The target is a DUF2147 domain-containing protein from Sphingomonas.

Target sequence: MIDVILTLLAAAQAAAPVAAPTTIEGQWHNLTNSVEVRIGPCGKALCGWATRASPEAEAAAKNGGTSELVGTMLLRDMTPAGKNRWTGTLFVPDRDITVWASVALADPGTITMRGCLVPNFICKSQTWKRR

Starting nanobody, numbered sequentially like the target: QVQLQESGGGLVQAGGSLRLSCATSTHIFDLDWMAWFRQAPGKEREFVAVLRPSTGATDYANSVKNRFTISRDNAKNTVYLQMNSLKPEDTAVYYCAAEVDDGSSAFLFSSINWGQGTQVTVSS

Backbone model:
Amino acid sequence: MIDVILTLLAAAQAAAPVAAPTTIEGQWHNLTNSVEVRIGPCGKALCGWATRASPEAEAAAKNGGTSELVGTMLLRDMTPAGKNRWTGTLFVPDRDITVWASVALADPGTITMRGCLVPNFICKSQTWKRR
Amino acid sequence: QVQLQESGGGLVQAGGSLRLSCATSTHIFDLDWMAWFRQAPGKEREFVAVLRPSTGATDYANSVKNRFTISRDNAKNTVYLQMNSLKPEDTAVYYCAAEVDDGSSAFLFSSINWGQGTQVTVSS
Repeated sequence: MIDVILTLLAAAQAAAPVAAPTTIEGQWHNLTNSVEVRIGPCGKALCGWATRASPEAEAAAKNGGTSELVGTMLLRDMTPAGKNRWTGTLFVPDRDITVWASVALADPGTITMRGCLVPNFICKSQTWKRR
Repeated sequence: QVQLQESGGGLVQAGGSLRLSCATSTHIFDLDWMAWFRQAPGKEREFVAVLRPSTGATDYANSVKNRFTISRDNAKNTVYLQMNSLKPEDTAVYYCAAEVDDGSSAFLFSSINWGQGTQVTVSS
């Protein structure tokens, strides 16, 4: 008497990856290589955290009231604002201010980070490179 | 470092006028911009007026437009804020700010200098 139990294996289909804004996610450094930022998900938006800083950048942040620059959220609530563009806010730790910010992906390894203290009057940009 | 010193604050009745002064330790035309900000108790510091020395361009917050005028005296290295038709909601500490952008790239706006502030109180 041979009892053959046929076990049906249901293959669990992996859910398709949710498409995230993948074009600015990753590690980025400023041109002087004094600060690195990780851009990644924060809820339904993207945020950026300092992951490395030079001694000079740490000292500047401390003088502005940010005692631990590494781990600090610098880019906040970045949401898509057109092709290859995200907008949100930027925390400036050495001056303890938050400004309107935009990030534009110029090419796969390059972003332009723009901040405005006074709209249409006092704006600055920096280029950051993918690590 | 650019040093900034505000003066001219005080107590004034609603509808009155005050003129604030901001003296700088450097020549005004060496500055990229000079501005006035204000901070009321329990509120964030807010933009009031700005002047670009190189072009003479100015801009104002909507709440003060047509009541306040930013101006300068290059010989005295001084920027002014003429405040007319003052309202109780104009009560705040007024700060002068300026920047010389030296090409530093650590953080945006690292070159901003702030004065110590001058109190303006508008009584109703």

All structures and binding effects described here came from computation, not from measurement.

## Step 1: Positions 52 and 109

The binder's edits were R to V at position 52 (CDR2) and F to M at position 109 (CDR3). R52 had hydrogen-bonded to the backbone of target F121, while F109 lay against target V99, L117, I122 and their neighbors. Predicted binding was greatly reduced, and no reliable complex emerged. Losing either the hydrogen bond or the aromatic ring may have been responsible.

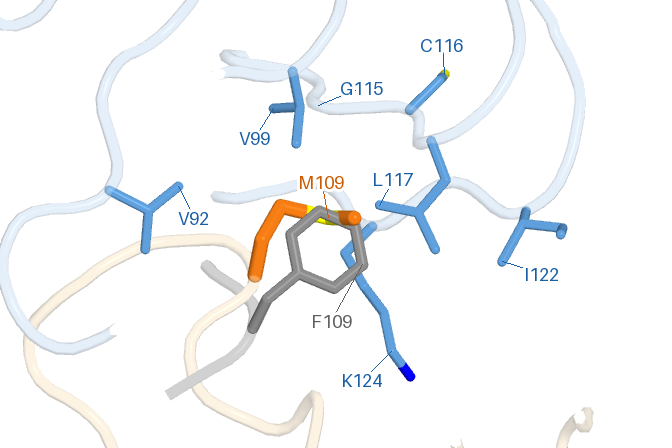
F to M at position 109 near target V99, L117 and I122, with the old side chain gray, the new orange and target residues blue. Only one of the repeated predictions is pictured each time, with dashes for its possible hydrogen bonds; the text counts only contacts that most of the models share.

## Step 2: Positions 58 and 108

T to N at position 58 accompanied L to R at position 108. T58 had grazed target F121, and L108 had rested on target L90, K124 and Q126. Predicted affinity fell. The binder shifted, R108 only brushed Q126, and binder D101 lost its salt bridge to K124. A positive charge probably sat poorly beside that lysine.

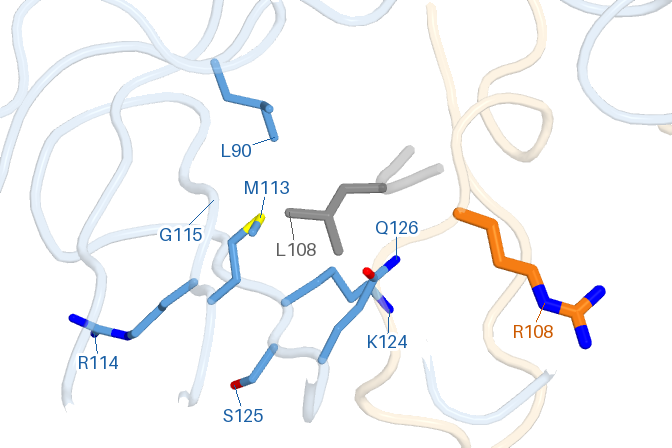
L to R at position 108, with target L90, K124 and Q126.

## Step 3: Positions 57 and 108

L to R at position 108 returned, with A to S at position 57, where the alanine touched target F121. The pair was predicted to be very harmful. S57 still met F121, but R108 found no stable contact, again suggesting that arginine could not replace leucine's packing.

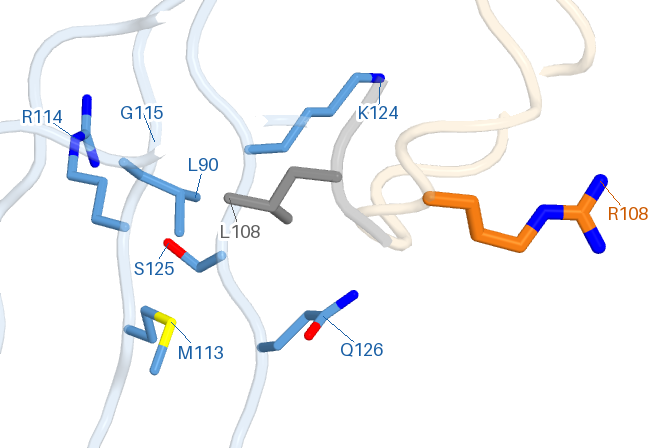
L to R at position 108, with target L90, M113 and K124.

## Step 4: Positions 59 and 106

The edits were D to W at position 59, beside target F121, and A to S at position 106, which skimmed target N30, S34, V35 and Q126. Predicted binding was essentially unchanged, so neither was kept. W59 spread over target V118, F121 and I122, and the S106 backbone bonded to Q126. Lost contacts between F121 and binder R52 and A57 may have offset these gains.

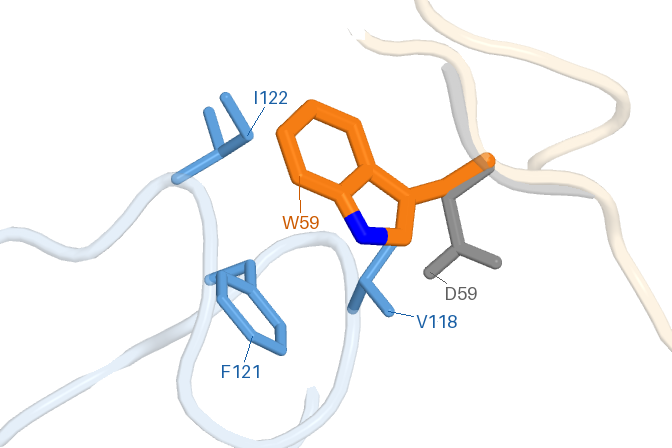
D to W at position 59, with target V118, F121 and I122 and the old binder overlaid on the new pose.

## Step 5: Positions 33 and 107

W to F at position 33 (CDR1) came with F to L at position 107. W33 had covered target L117 and I122, and F107 had reached target V35, A57, L69, P93 and D94. Predicted affinity rose, and both edits entered the parent sequence. F33 kept both contacts, while L107 retained only P93. The smaller side chains may have let the framework settle closer, since binder Q39 now bonded to target D96 and binder E44 met target F91.

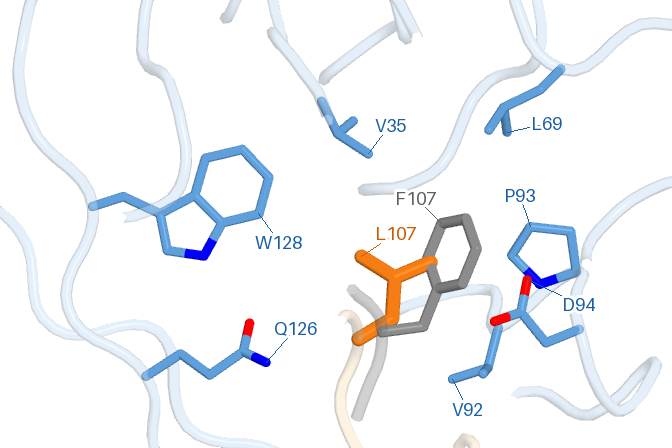
F to L at position 107, with target V35, V92, P93 and W128.

## Step 6: Positions 32 and 108

This step made D to Q at position 32 and L to Q at position 108. In the new parent sequence, D32 formed a salt bridge with target K124, and L108 lay across target L90, M113, R114 and K124 to Q126. Predicted binding was sharply reduced. Both glutamines made only glancing contacts, so the likely cost was a charge pair and hydrophobic packing together.

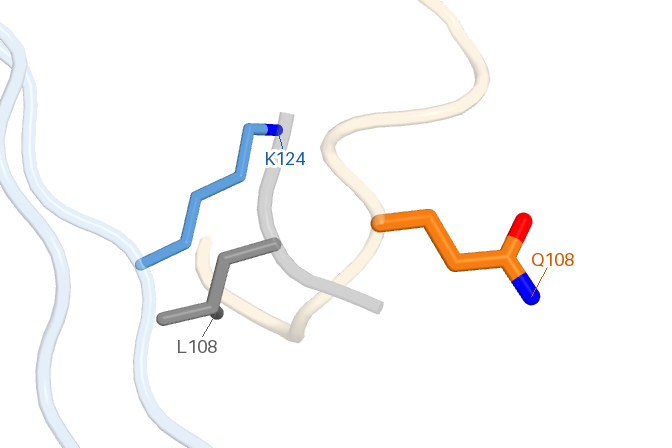
L to Q at position 108, with target K124 and the old binder overlaid on the new pose.

## Step 7: Positions 50 and 108

V to Y at position 50 was paired with L to K at position 108. V50 had nestled against target L117, F121 and I122, and L108 against the L90 patch. The combination was predicted to be strongly deleterious, and gave no dependable pose. Tyrosine may have been too bulky, or lysine repelled by target K124.

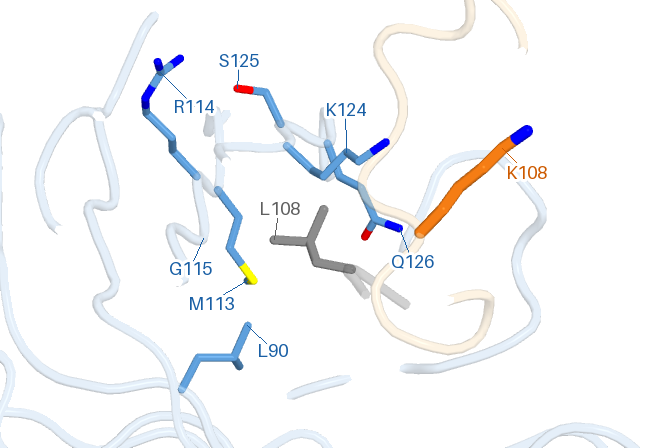
L to K at position 108, with target L90, M113 and K124.

## Step 8: Positions 52 and 108

Next came R to I at position 52, which touched target I122, and L to I at position 108, on the L90 patch. Predicted affinity fell steeply. Yet I52 met target F121 and I122, and I108 kept all of leucine's partners. The contacts did not explain the loss.

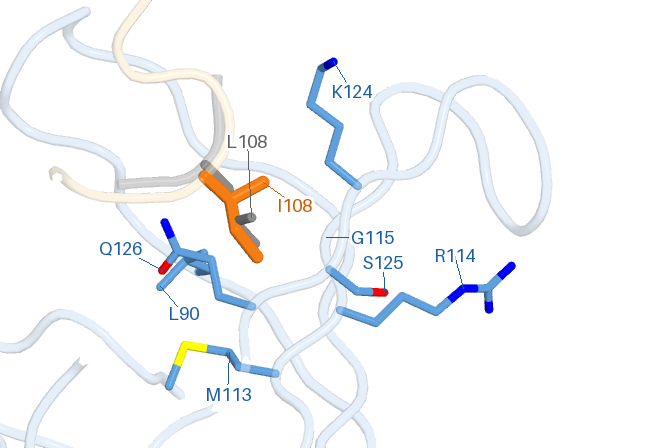
L to I at position 108, with target L90, M113, G115 and K124.

## Step 9: Positions 58 and 109

The edits were T to K at position 58, at the edge of target F121, and F to Y at position 109, in the site lined by target V99, L117 and I122. Predicted binding was reduced. K58 remained peripheral, while Y109 hydrogen-bonded to the backbone of target G115 and I122 but stopped packing against C116 and I122. Those bonds may not have repaid the cost of burying a hydroxyl.

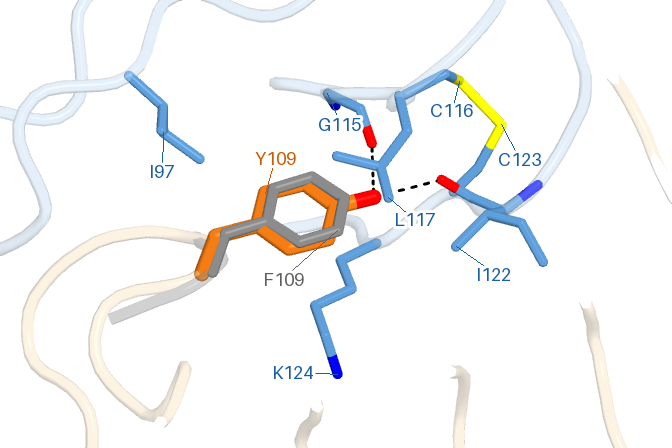
F to Y at position 109, with target G115, C116, L117 and I122.

## Step 10: Positions 105 and 108

S to K at position 105 joined L to A at position 108. The S105 backbone had bonded to target Q126, beside the patch covered by L108. These edits were predicted to be harmful. K105 lost the bond, and A108 was probably too short, barely reaching target L90, V92 and K124.

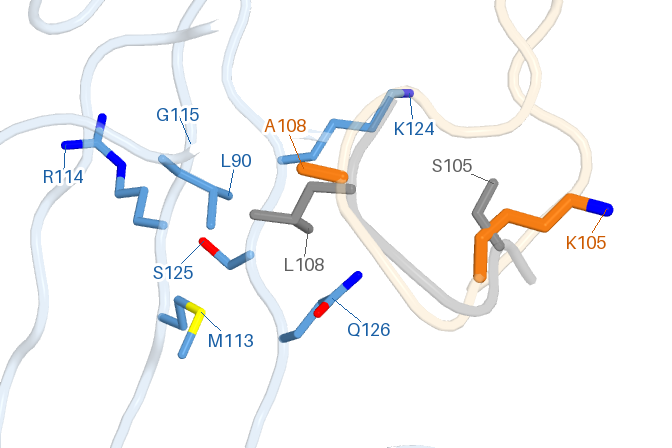
L to A at position 108 and S to K at position 105, with target L90, K124 and Q126.

## Step 11: Positions 59 and 109

D to N at position 59, against target V118 and F121, was combined with F to E at position 109, against target V99, L117 and I122. Predicted affinity fell. N59 kept its partners, but the binder shifted and E109 ended up loosely near target T32, S34 and D94. The hydrophobic site probably disfavored a carboxylate.

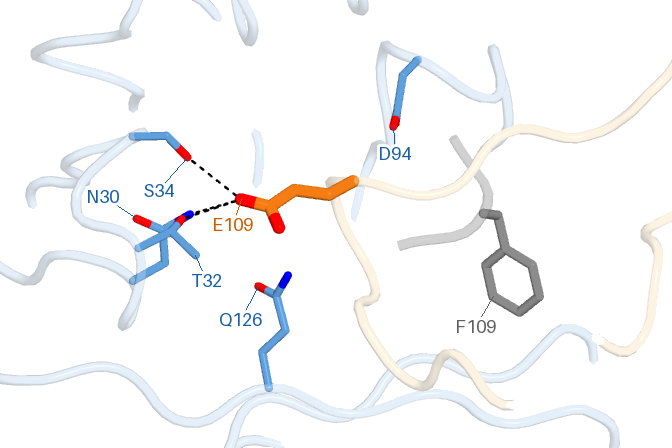
F to E at position 109, with target T32, S34 and D94 and the old binder overlaid on the new pose.

## Step 12: Positions 111 and 112

This step made S to L at position 111 and I to G at position 112. S111 had grazed target R95, which I112 held through packing and a backbone hydrogen bond. The pair was predicted to be deleterious. The L111 backbone bonded to R95, but G112 lost contact and binder S110 lost its own bond to R95. Glycine may have loosened this end of CDR3.

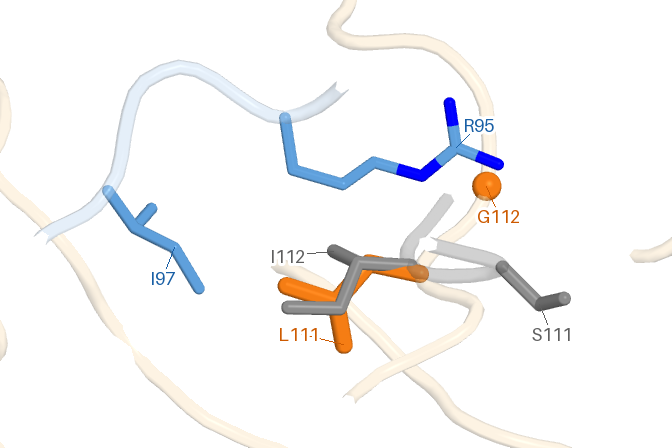
I to G at position 112 and S to L at position 111, with target R95 and I97.

## Step 13: Positions 58 and 105

T to L at position 58, near target F121, accompanied S to Y at position 105, whose backbone bonded to target Q126. Predicted binding was greatly reduced. L58 stayed marginal, while Y105 bonded instead to target N30 and T32 and leaned on E56. The large ring may have pulled the loop out of place.

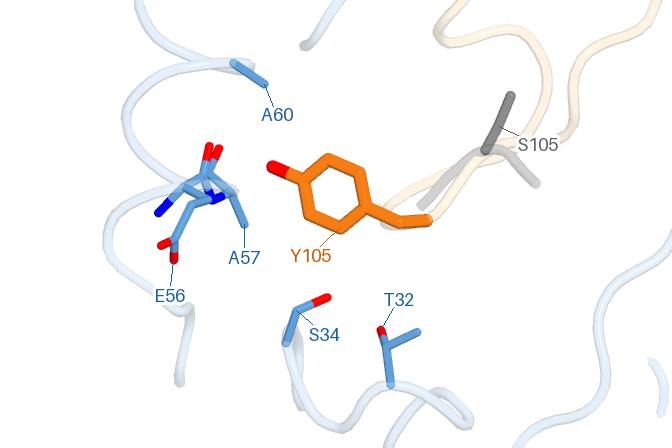
S to Y at position 105, with target T32, S34 and E56.

## Step 14: Positions 57 and 99

The edits were A to Y at position 57, against target F121, and E to Q at position 99, which had a salt bridge to target K124. Predicted affinity fell sharply, and no credible complex was found. Crowding at F121 and loss of the charge pair were both plausible causes.

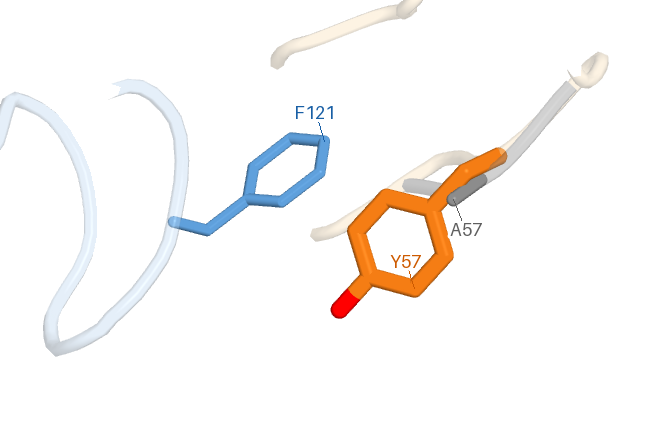
A to Y at position 57, with target F121.

## Step 15: Positions 104 and 108

S to L at position 104, which had no lasting target contact, came with L to P at position 108, on the L90 patch. Predicted binding was improved, and both edits joined the parent sequence. L104 merely brushed target T32, while P108 held target L90, K124 and Q126, and binder L107 gained target V92. Proline may have stiffened the loop in a suitable shape while preserving a nonpolar contact.

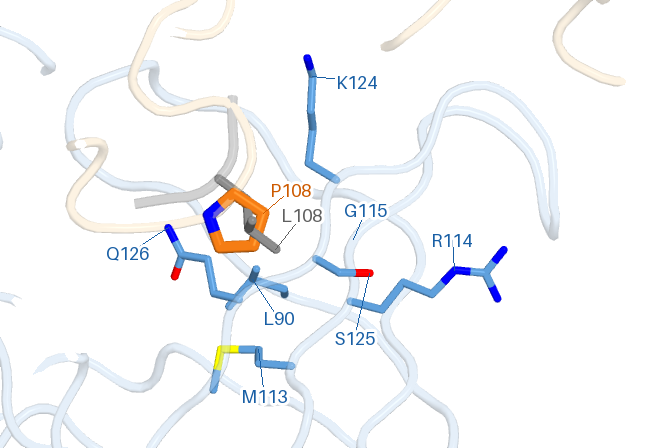
L to P at position 108, with target L90, K124 and Q126.

## Step 16: Positions 57 and 104

A to F at position 57, against target F121, was paired with L to F at position 104, near target T32. The edits were predicted to be very harmful. Neither ring found a steady partner, and binder E44, R45 and V50 lost contacts, suggesting that the added bulk disturbed the fit.

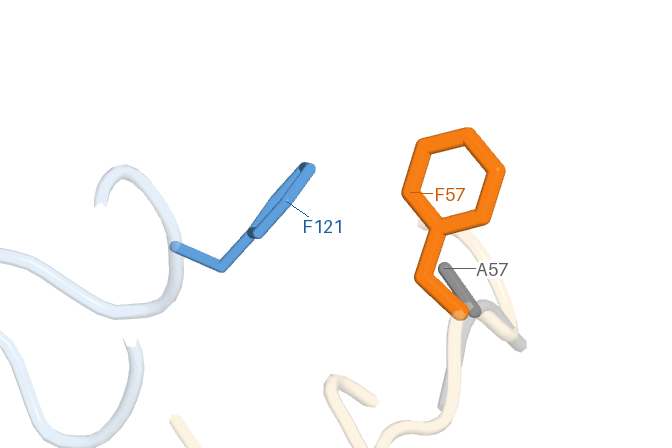
A to F at position 57, with target F121.

## Step 17: Positions 33 and 34

F to W at position 33 restored the original residue over target L117 and I122, alongside M to V at position 34, which had no steady target contact. Predicted binding was much reduced. W33 kept both partners, but binder D32 lost its salt bridge to target K124, and binder Q39 its bond to target D96. Either edit could have altered how CDR1 sat.

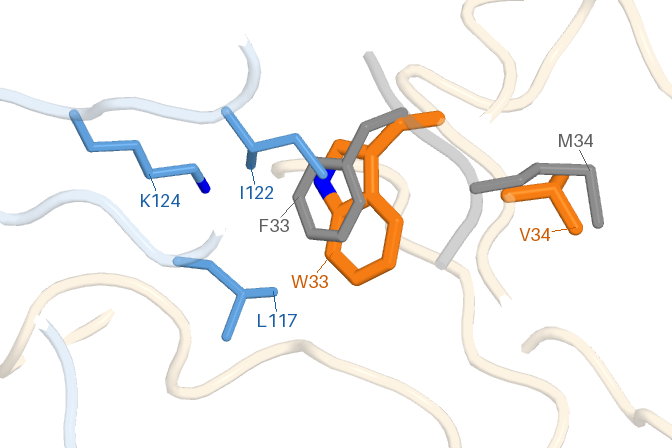
F to W at position 33 and M to V at position 34, with target L117, I122 and K124.

## Step 18: Positions 105 and 106

The edits were S to A at position 105 and A to T at position 106, whose backbones bonded to target Q126 and N30, respectively. The pair was predicted to be beneficial and was kept. Both bonds survived, T106 added packing on target V35, and binder P108 reached target M113. Threonine's branched side chain may have filled spare room.

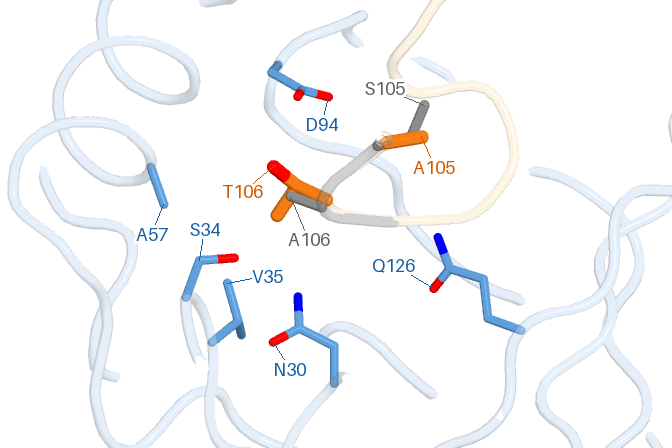
A to T at position 106 and S to A at position 105, with target N30, V35 and Q126.

## What the target favors

The best design combined the edits from steps 5, 15 and 18, and its predicted binding was greatly improved over the start.

Final sequence: QVQLQESGGGLVQAGGSLRLSCATSTHIFDLDFMAWFRQAPGKEREFVAVLRPSTGATDYANSVKNRFTISRDNAKNTVYLQMNSLKPEDTAVYYCAAEVDDGLATLPFSSINWGQGTQVTVSS

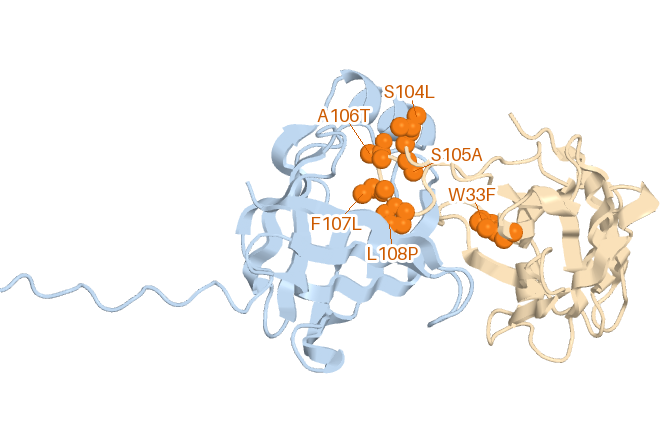
The final complex, with the target pale blue, the binder pale orange and side chains that differ from the start as orange spheres.

Because edits came in pairs, individual preferences remained inferences. The predictions favored a hydrophobic core, with binder F109 against target V99, L117 and I122, and binder F33, F47 and V50 around the target's L117 to I122 loop. Beside target F121, they favored keeping binder R52 and the small A57.

They also favored acidic binder residues at 32 and 99 for target K124, and compact CDR3 side chains: A105, T106, L107 and, against target L90 and M113, P108. Binder S110, I112, Q39 and R45 supplied hydrogen bonds to target D94, R95 and D96.

The predictions argued against charged or polar residues at binder positions 108 and 109, large ones at 50, 57 and 105, and glycine at 112. Extra contacts alone did not ensure better predicted binding.